# Side-chain swaps in a minibinder against a Nostocales TNase-like domain

The site chosen on this TNase-like domain-containing protein from Nostocales posed a problem of mixed chemistry. A binder had to cover a helical surface where nonpolar side chains lay among polar ones, while also meeting loops that carried both positive and negative charges. All structures and outcomes below were predicted computationally, and none was tested by experiment.

Target sequence: MPLSEDWTVASVADGDTITVKRDGETKKIRFCGIDAVEKQQKLGPQAKTYLQSLIDKGDGTVMVIPIEQDKYGRTVAEVFVKPRPGTPGYRSEEEIFLNGDMVRAGFARHYTRYSNNCPNKVVIEQSEQMAIASKAGVWNDPNAVPPWEFRKQKR

Starting binder sequence: MKNEEEINEEFLEDMVDRAEREPGKISKRALRSMKRILLEYAEKEGLSPEFIKKIEEKMEKLIREA

In silico complex, binder last:
Amino acid sequence: MPLSEDWTVASVADGDTITVKRDGETKKIRFCGIDAVEKQQKLGPQAKTYLQSLIDKGDGTVMVIPIEQDKYGRTVAEVFVKPRPGTPGYRSEEEIFLNGDMVRAGFARHYTRYSNNCPNKVVIEQSEQMAIASKAGVWNDPNAVPPWEFRKQKR
Amino acid sequence: MKNEEEINEEFLEDMVDRAEREPGKISKRALRSMKRILLEYAEKEGLSPEFIKKIEEKMEKLIREA
Repeated sequence: MPLSEDWTVASVADGDTITVKRDGETKKIRFCGIDAVEKQQKLGPQAKTYLQSLIDKGDGTVMVIPIEQDKYGRTVAEVFVKPRPGTPGYRSEEEIFLNGDMVRAGFARHYTRYSNNCPNKVVIEQSEQMAIASKAGVWNDPNAVPPWEFRKQKR
Repeated sequence: MKNEEEINEEFLEDMVDRAEREPGKISKRALRSMKRILLEYAEKEGLSPEFIKKIEEKMEKLIREA
């Protein structure tokens, strides 16, 4: 069983980026393999709020599994939450894979540019299939624009 | 057209089948998260208790072997 490193979430920037702290150390975490709606997009505030709600289920504690450092100084990672015992809808020992759940809820998309090194990219891909089939989040909006296309339109 | 795809037994079985065909590609932690989600959707869609148990057993096997 892999050893886990628990970090406290200091802030949620958006649906795929958080700042965490532990023992005076601070890290900016970018979720591996996903691209969340931008803050200025229609569902931007909801994506941030949803991510915060998942983090709150574990009292602000996340487990970060780092993959690599990106060129902006962020730690690209897979991130998990263990809900408090007795949390509705979760059994003992169940965890939330935040990267996948943001995609399943339709607040992020699988982003192949960042998924090559993600150990669990299969789960990210399947989460997107579930979001599409259930019309979650952006998949319930025929006018939704992917974040990477939204960023291009700023030019 | 795929715009009529829906979550049903075939959809959920395909997801489990893919995980079974790609051993070592999904960690235990991620499989536990995946299992919960698959079972949640199966319950929401009103699929039979027998089917839900089948999916649960297949996911538990994958978790043990991961």

The 66-residue binder met the target's helical surface, from Val122 to Ser134, with its first two helices and their connecting loop. Its second and third helices also reached the target loop spanning Tyr90 to Phe97. Every swap was made in the binder, and each design was compared with the working design, the best one up to that point.

## Design 1: p.Met15Arg

Met15, in the first helix, lay against target Gln126, Gln129 and Met130, with a backbone hydrogen bond to Gln126. Replacing it with arginine increased predicted affinity, and this became the working design.

Arg15 kept the same neighbors and hydrogen-bonded to Gln126 through its side chain, while binder Glu22 and Met34 gained contacts nearby. Arginine probably suited this mixed surface because its aliphatic stem can cover nonpolar atoms while its tip donates hydrogen bonds.

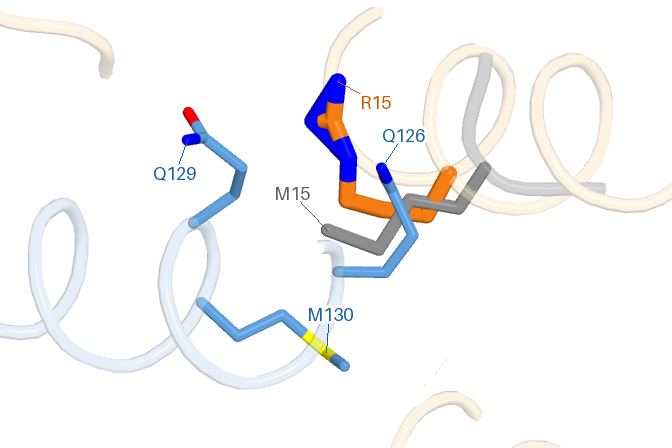
The p.Met15Arg swap beside target Gln126, Gln129 and Met130, with the old side chain in gray, the new one in orange and target residues in blue. Here and below, any dashes link polar atoms that lie close in one sampled model; the text follows the consensus of the predictions, so the two can differ.

## Design 2: p.Ile7Lys and p.Lys35Arg

Ile7, in the first helix, touched target Ala133 and Ser134. Lys35, in the second, sat near the like charge of target Arg91. The double swap outperformed the working design in silico and replaced it.

Lys7 made no persistent contact. Arg35 rested against Arg91 and formed salt bridges with target Glu93 and Glu94. Elsewhere, binder Leu12 reached target Met130 and binder Glu60 paired with Arg91, although hydrogen bonds from binder Ser33 and Tyr41 were lost. The new salt bridges offered a plausible explanation, but neither swap was tested alone.

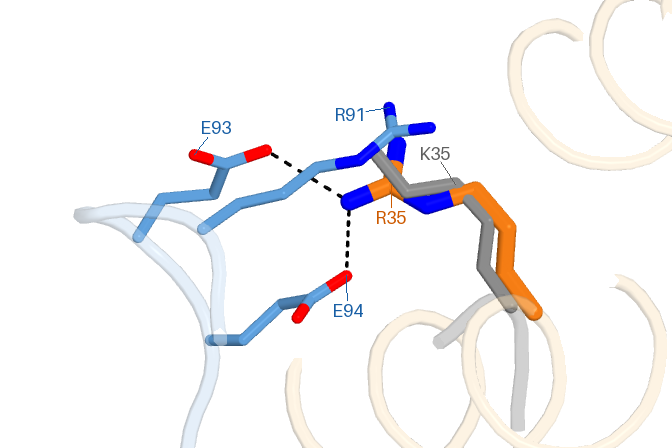
The p.Lys35Arg swap with target Arg91, Glu93 and Glu94.

## Design 3: p.Arg15Ile and p.Leu38Met

Arg15 hydrogen-bonded to target Gln126 and contacted Gln129 and Met130; Leu38, in the second helix, also touched Met130. Predicted binding was reduced by this pair, which was dropped.

Met38 preserved the leucine's contact. Ile15 touched Gln126 and Met130 but lost the hydrogen bond and the contact with Gln129. That made position 15 the likelier cause, though this design could not separate the swaps.

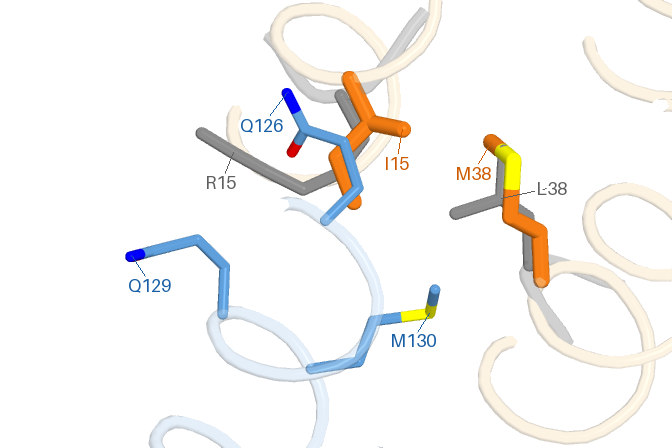
The p.Arg15Ile and p.Leu38Met swaps near target Gln126, Gln129 and Met130.

## Design 4: p.Arg15Ile

Arg15, the partner of target Gln126, Gln129 and Met130, was now changed alone. Predicted affinity was again lower, so arginine stayed.

Ile15 made no hydrogen bond, and binder Leu12, Arg18 and Glu22 lost contacts along the same target helix. This swap was thus sufficient for a predicted loss, probably because a short, branched hydrocarbon could supply neither arginine's reach nor its polar tip.

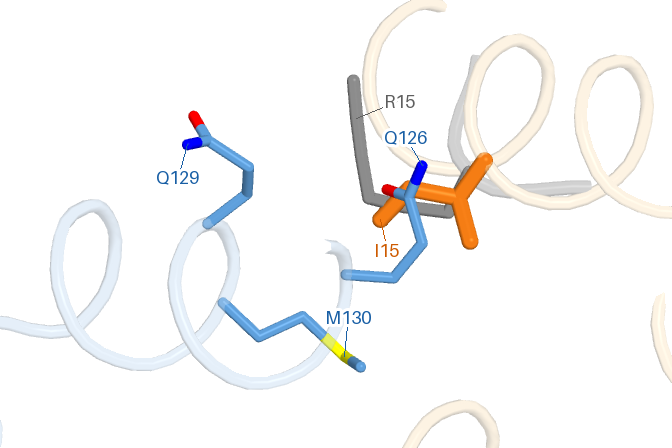
The p.Arg15Ile swap with target Gln126, Gln129 and Met130.

## Design 5: p.Met34Leu and p.Tyr41Phe

In the second helix, Met34 touched target Val123 and Gln126, and Tyr41 touched Met130 and Ala133. Together the swaps were predicted to be neutral and were not kept.

Both replacements retained their predecessors' partners, suggesting that nonpolar bulk served here without a need for the sulfur or the hydroxyl.

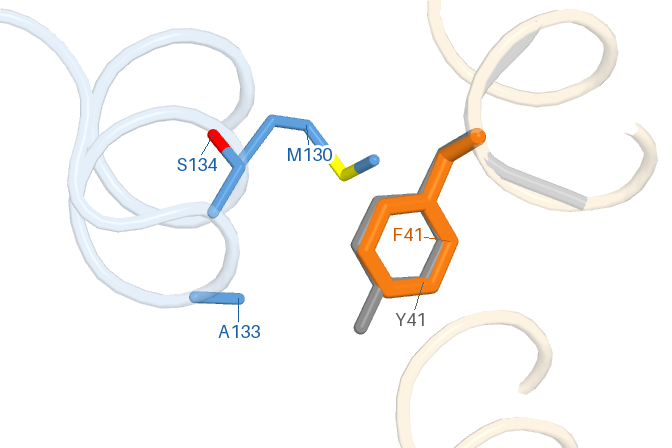
The p.Tyr41Phe swap near target Met130, Ala133 and Ser134.

## Design 6: p.Ala19Gly and p.Ala30Gly

Ala19, in the first helix, only grazed target Val122, whereas Ala30, in the second, nestled against Asn120 and Val123. Predicted affinity fell sharply, and both alanines were retained.

Gly19 remained marginal, and Gly30 made only faint contact with target Phe80, Asn120 and Val123. Removing the methyl group at position 30 may have loosened a close fit. Glycine also tends to destabilize helices, so either swap could have contributed.

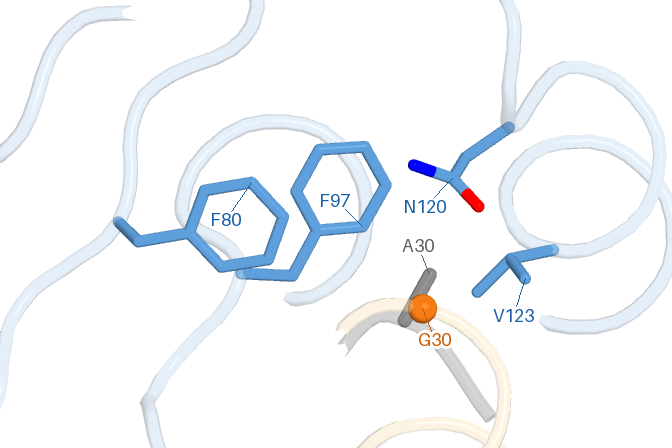
The p.Ala30Gly swap among target Phe80, Phe97, Asn120 and Val123.

## Design 7: p.Tyr41Phe

Tyr41, which lay against target Met130 and Ala133, was changed by itself. Predicted binding was essentially unchanged, and the working design stood.

Phe41 kept the Met130 contact but not the one with Ala133. The hydroxyl, which formed no hydrogen bond to the target in the working design, appeared dispensable.

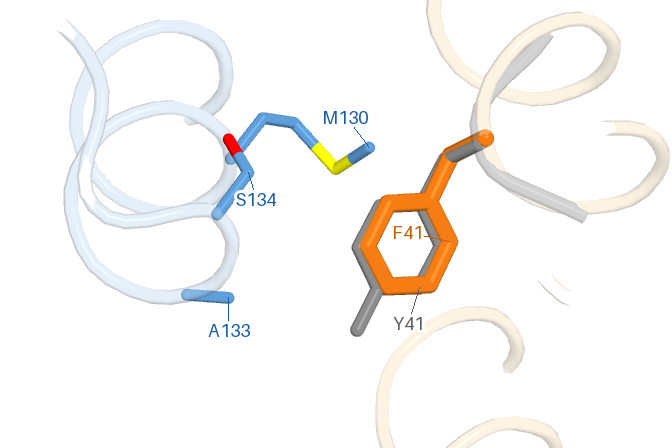
The p.Tyr41Phe swap with target Met130, Ala133 and Ser134.

## Design 8: p.Arg15Met

This swap restored the starting residue in place of Arg15, which contacted target Gln126, Gln129 and Met130. The reversion underperformed in silico and was discarded.

Met15 touched Gln126 and Met130, but its hydrogen bond to Gln126 involved the backbone, and binder Arg18, Glu22 and Ala30 lost contacts. Since flexible methionine and branched isoleucine both fell short, arginine's advantage probably lay in its long, hydrogen-bonding side chain.

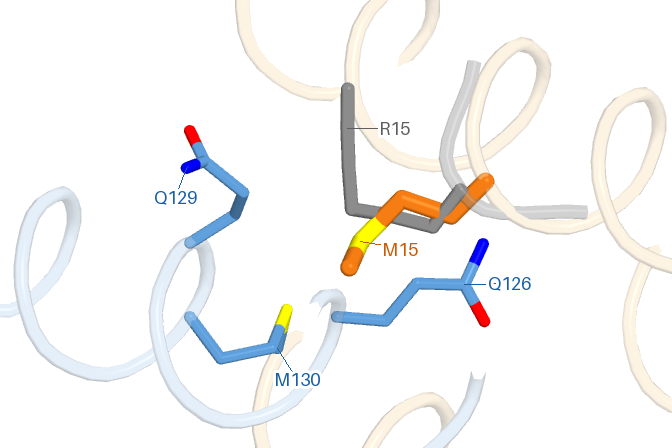
The p.Arg15Met swap beside target Gln126, Gln129 and Met130.

## Design 9: p.Glu22Phe and p.Ile37Glu

Glu22, in the connecting loop, touched target Val122; Ile37, in the second helix, touched Arg104 and Met130. The combination left predicted affinity about level and was not adopted.

Both new residues kept those contacts. Glu37 added a hydrogen bond to target Ser127 but approached the like charge of Asp101, so gains and costs may have canceled.

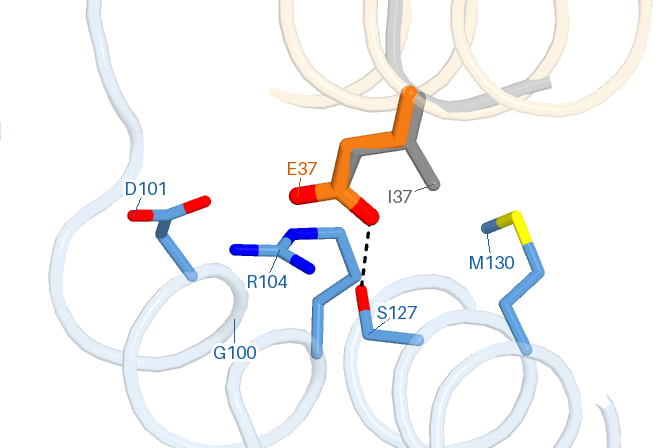
The p.Ile37Glu swap near target Asp101, Arg104, Ser127 and Met130.

## Design 10: p.Arg36Val

Arg36, in the second helix, lay along target Tyr90 and Glu94 and formed a salt bridge with Asp101. Valine was predicted to be neutral and was not carried forward.

Val36 still touched Tyr90 and Glu94 but lost the salt bridge, while binder Ser33 gained a hydrogen bond to the backbone of target Phe97. Either the bridge contributed little or this gain offset it.

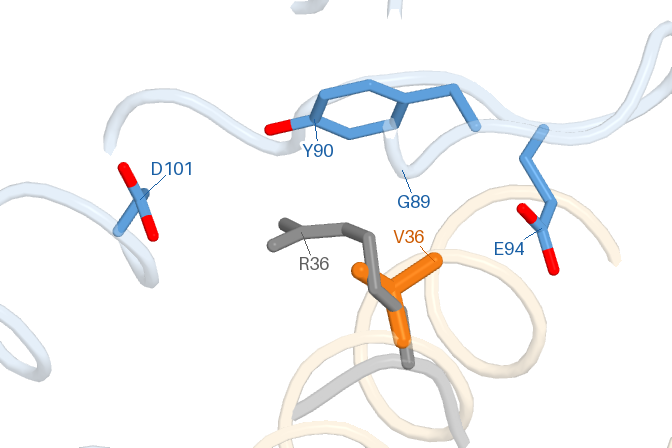
The p.Arg36Val swap with target Tyr90, Glu94 and Asp101.

## Design 11: p.Phe11Asn and p.Leu39Phe

Phe11, in the first helix, covered target Gln129, Met130 and Ala133. Leu39, in the second, just brushed Arg91. The pair was predicted to be deleterious and was set aside.

Phe39 stayed peripheral, while Asn11 scarcely reached Met130 and Ala133. A small polar residue probably covered this nonpolar patch poorly, although a cost from Phe39 could not be excluded.

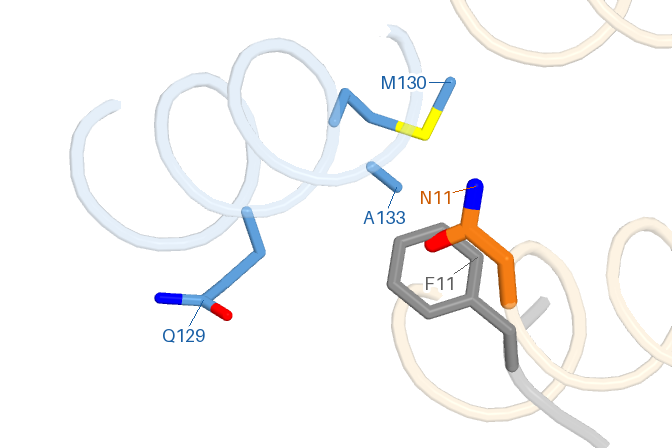
The p.Phe11Asn swap facing target Gln129, Met130 and Ala133.

## Design 12: p.Phe11Ile

Isoleucine replaced Phe11 at its contact with target Gln129, Met130 and Ala133. No clear change in predicted binding followed, and phenylalanine remained.

Ile11 lost Gln129 but stayed against Met130 and Ala133. Read alongside the asparagine design, this suggested that a hydrophobic side chain mattered more than an aromatic ring.

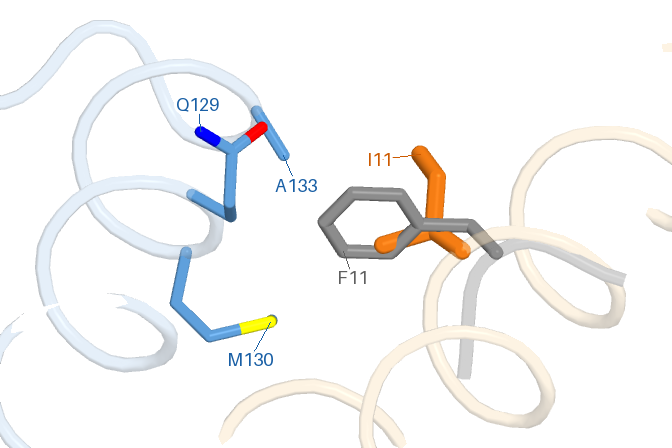
The p.Phe11Ile swap facing target Gln129, Met130 and Ala133.

## Design 13: p.Leu38Asn and p.Glu60Gln

Leu38 rested on target Met130, and Glu60, in the third helix, formed a salt bridge with Arg91. Predicted affinity was much lower with these swaps, so neither was kept.

Each new residue made only slight contact with the former partner. Binder Arg15 gained hydrogen bonds but left Met130, and binder Arg18 lost contacts. Weaker nonpolar coverage and the missing charge pair were both plausible causes, and their shares were unresolved.

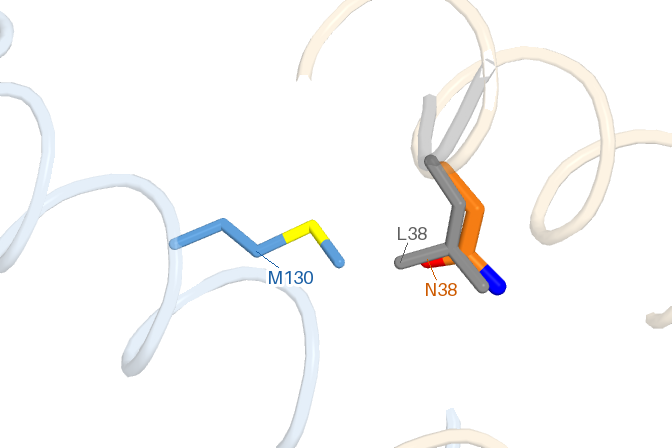
The p.Leu38Asn swap beside target Met130.

## Design 14: p.Ser27Met and p.Arg35Tyr

Ser27, in the connecting loop, hydrogen-bonded to target Asn120 through both backbone and side chain. Arg35 touched target Arg91 and paired with Glu93 and Glu94. This design underperformed severely in silico and was rejected.

The binder could not be placed reliably, so no new contacts could be assigned. Methionine lacks serine's hydroxyl and tyrosine lacks arginine's charge, so the loss of either polar anchor, or both, may have been responsible.

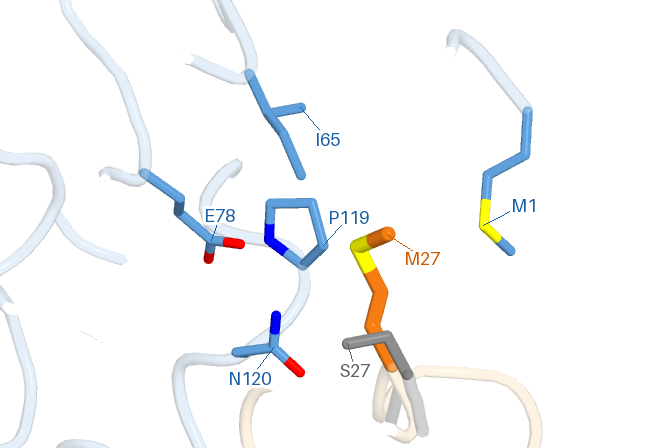
The p.Ser27Met swap with target Met1, Ile65, Glu78, Pro119 and Asn120.

## Design 15: p.Leu12Gly and p.Glu40Arg

Leu12, in the first helix, touched target Met130, while Glu40, in the second, skimmed Gly89. Predicted binding was greatly reduced, and the working design was retained.

The binder adopted a different pose, in which Gly12 had no lasting contact and Arg40 hydrogen-bonded to the Gly89 backbone. Glycine may have weakened the helix and its coverage of Met130, but the paired swaps and altered pose left the cause uncertain.

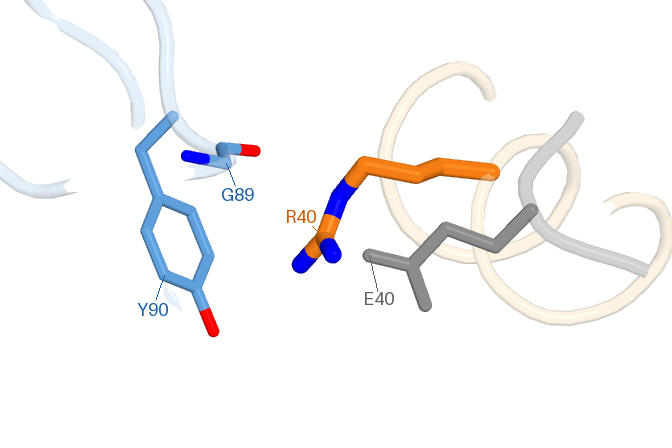
The p.Glu40Arg swap near target Gly89 and Tyr90.

## Design 16: p.Lys25Gln

Lys25, in the connecting loop, made only glancing contact with target Pro119 and Asn120. Glutamine had no appreciable effect on predicted affinity and was not retained.

Gln25 was equally peripheral, which probably explained why removing the charge mattered little.

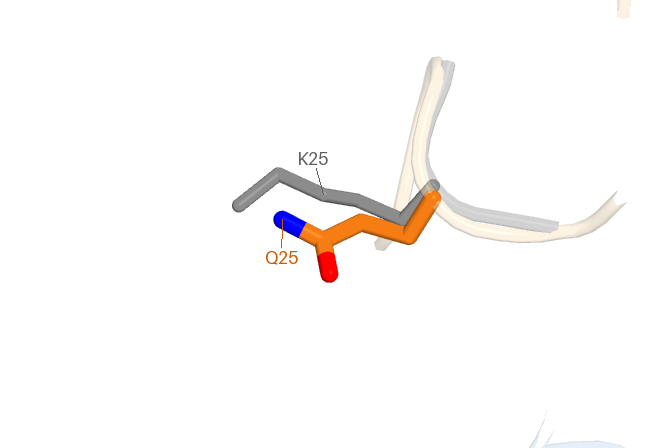
The p.Lys25Gln swap, with no target residue near enough to be drawn.

## Design 17: p.Arg29Asn

Arg29, early in the second helix, touched target Phe80, hydrogen-bonded to Ser4 and formed a salt bridge with Glu95. The swap was predicted to be neutral, leaving the working design in place.

Asn29 lost the Ser4 bond but still touched Phe80 and hydrogen-bonded to Glu95. An uncharged donor apparently sufficed here.

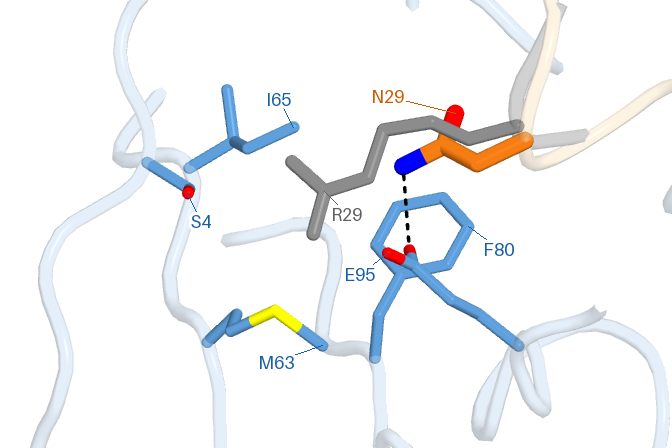
The p.Arg29Asn swap among target Ser4, Phe80 and Glu95.

## The final design

Design 2, carrying p.Ile7Lys, p.Met15Arg and p.Lys35Arg, was the best overall. Its predicted affinity was much higher than that of the starting binder, and its interface was modeled with confidence.

Final binder sequence: MKNEEEKNEEFLEDRVDRAEREPGKISKRALRSMRRILLEYAEKEGLSPEFIKKIEEKMEKLIREA

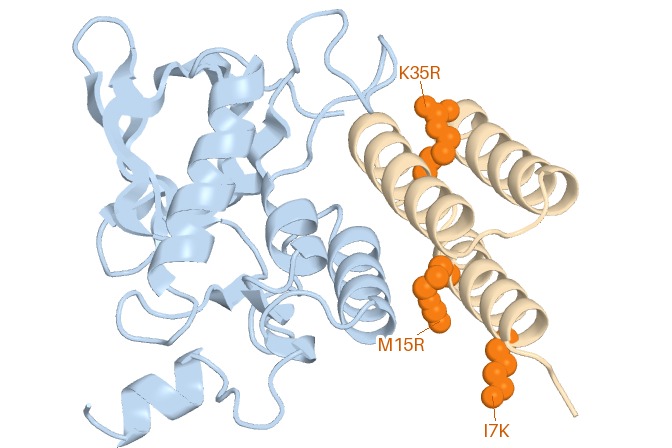
The final complex, with the target in pale blue, the binder in pale orange and side chains that differ from the start as orange spheres.

## What the predictions favored at this site

The predictions favored nonpolar coverage of target Met130 and its neighbors, supplied by binder Phe11, Leu12, Leu38 and Tyr41. Isoleucine served at position 11 and phenylalanine at 41. The clearest single preference was at binder position 15, where arginine, hydrogen-bonded to target Gln126, outperformed both methionine and isoleucine in silico.

Evidence for the other anchors came from paired swaps. It pointed to a small hydrogen-bonding residue at binder position 27 for target Asn120, alanine at 30 against Asn120 and Val123, arginine at 35 for Glu93 and Glu94, and an acid at 60 for Arg91. Binder positions 25, 29 and 36 each tolerated an uncharged replacement, so not every salt bridge was needed.

The predictions argued against designs that put glycine in the binder's helices, placed asparagine at position 11 or 38 over target Met130, or removed the polar anchors at 27 and 35 together.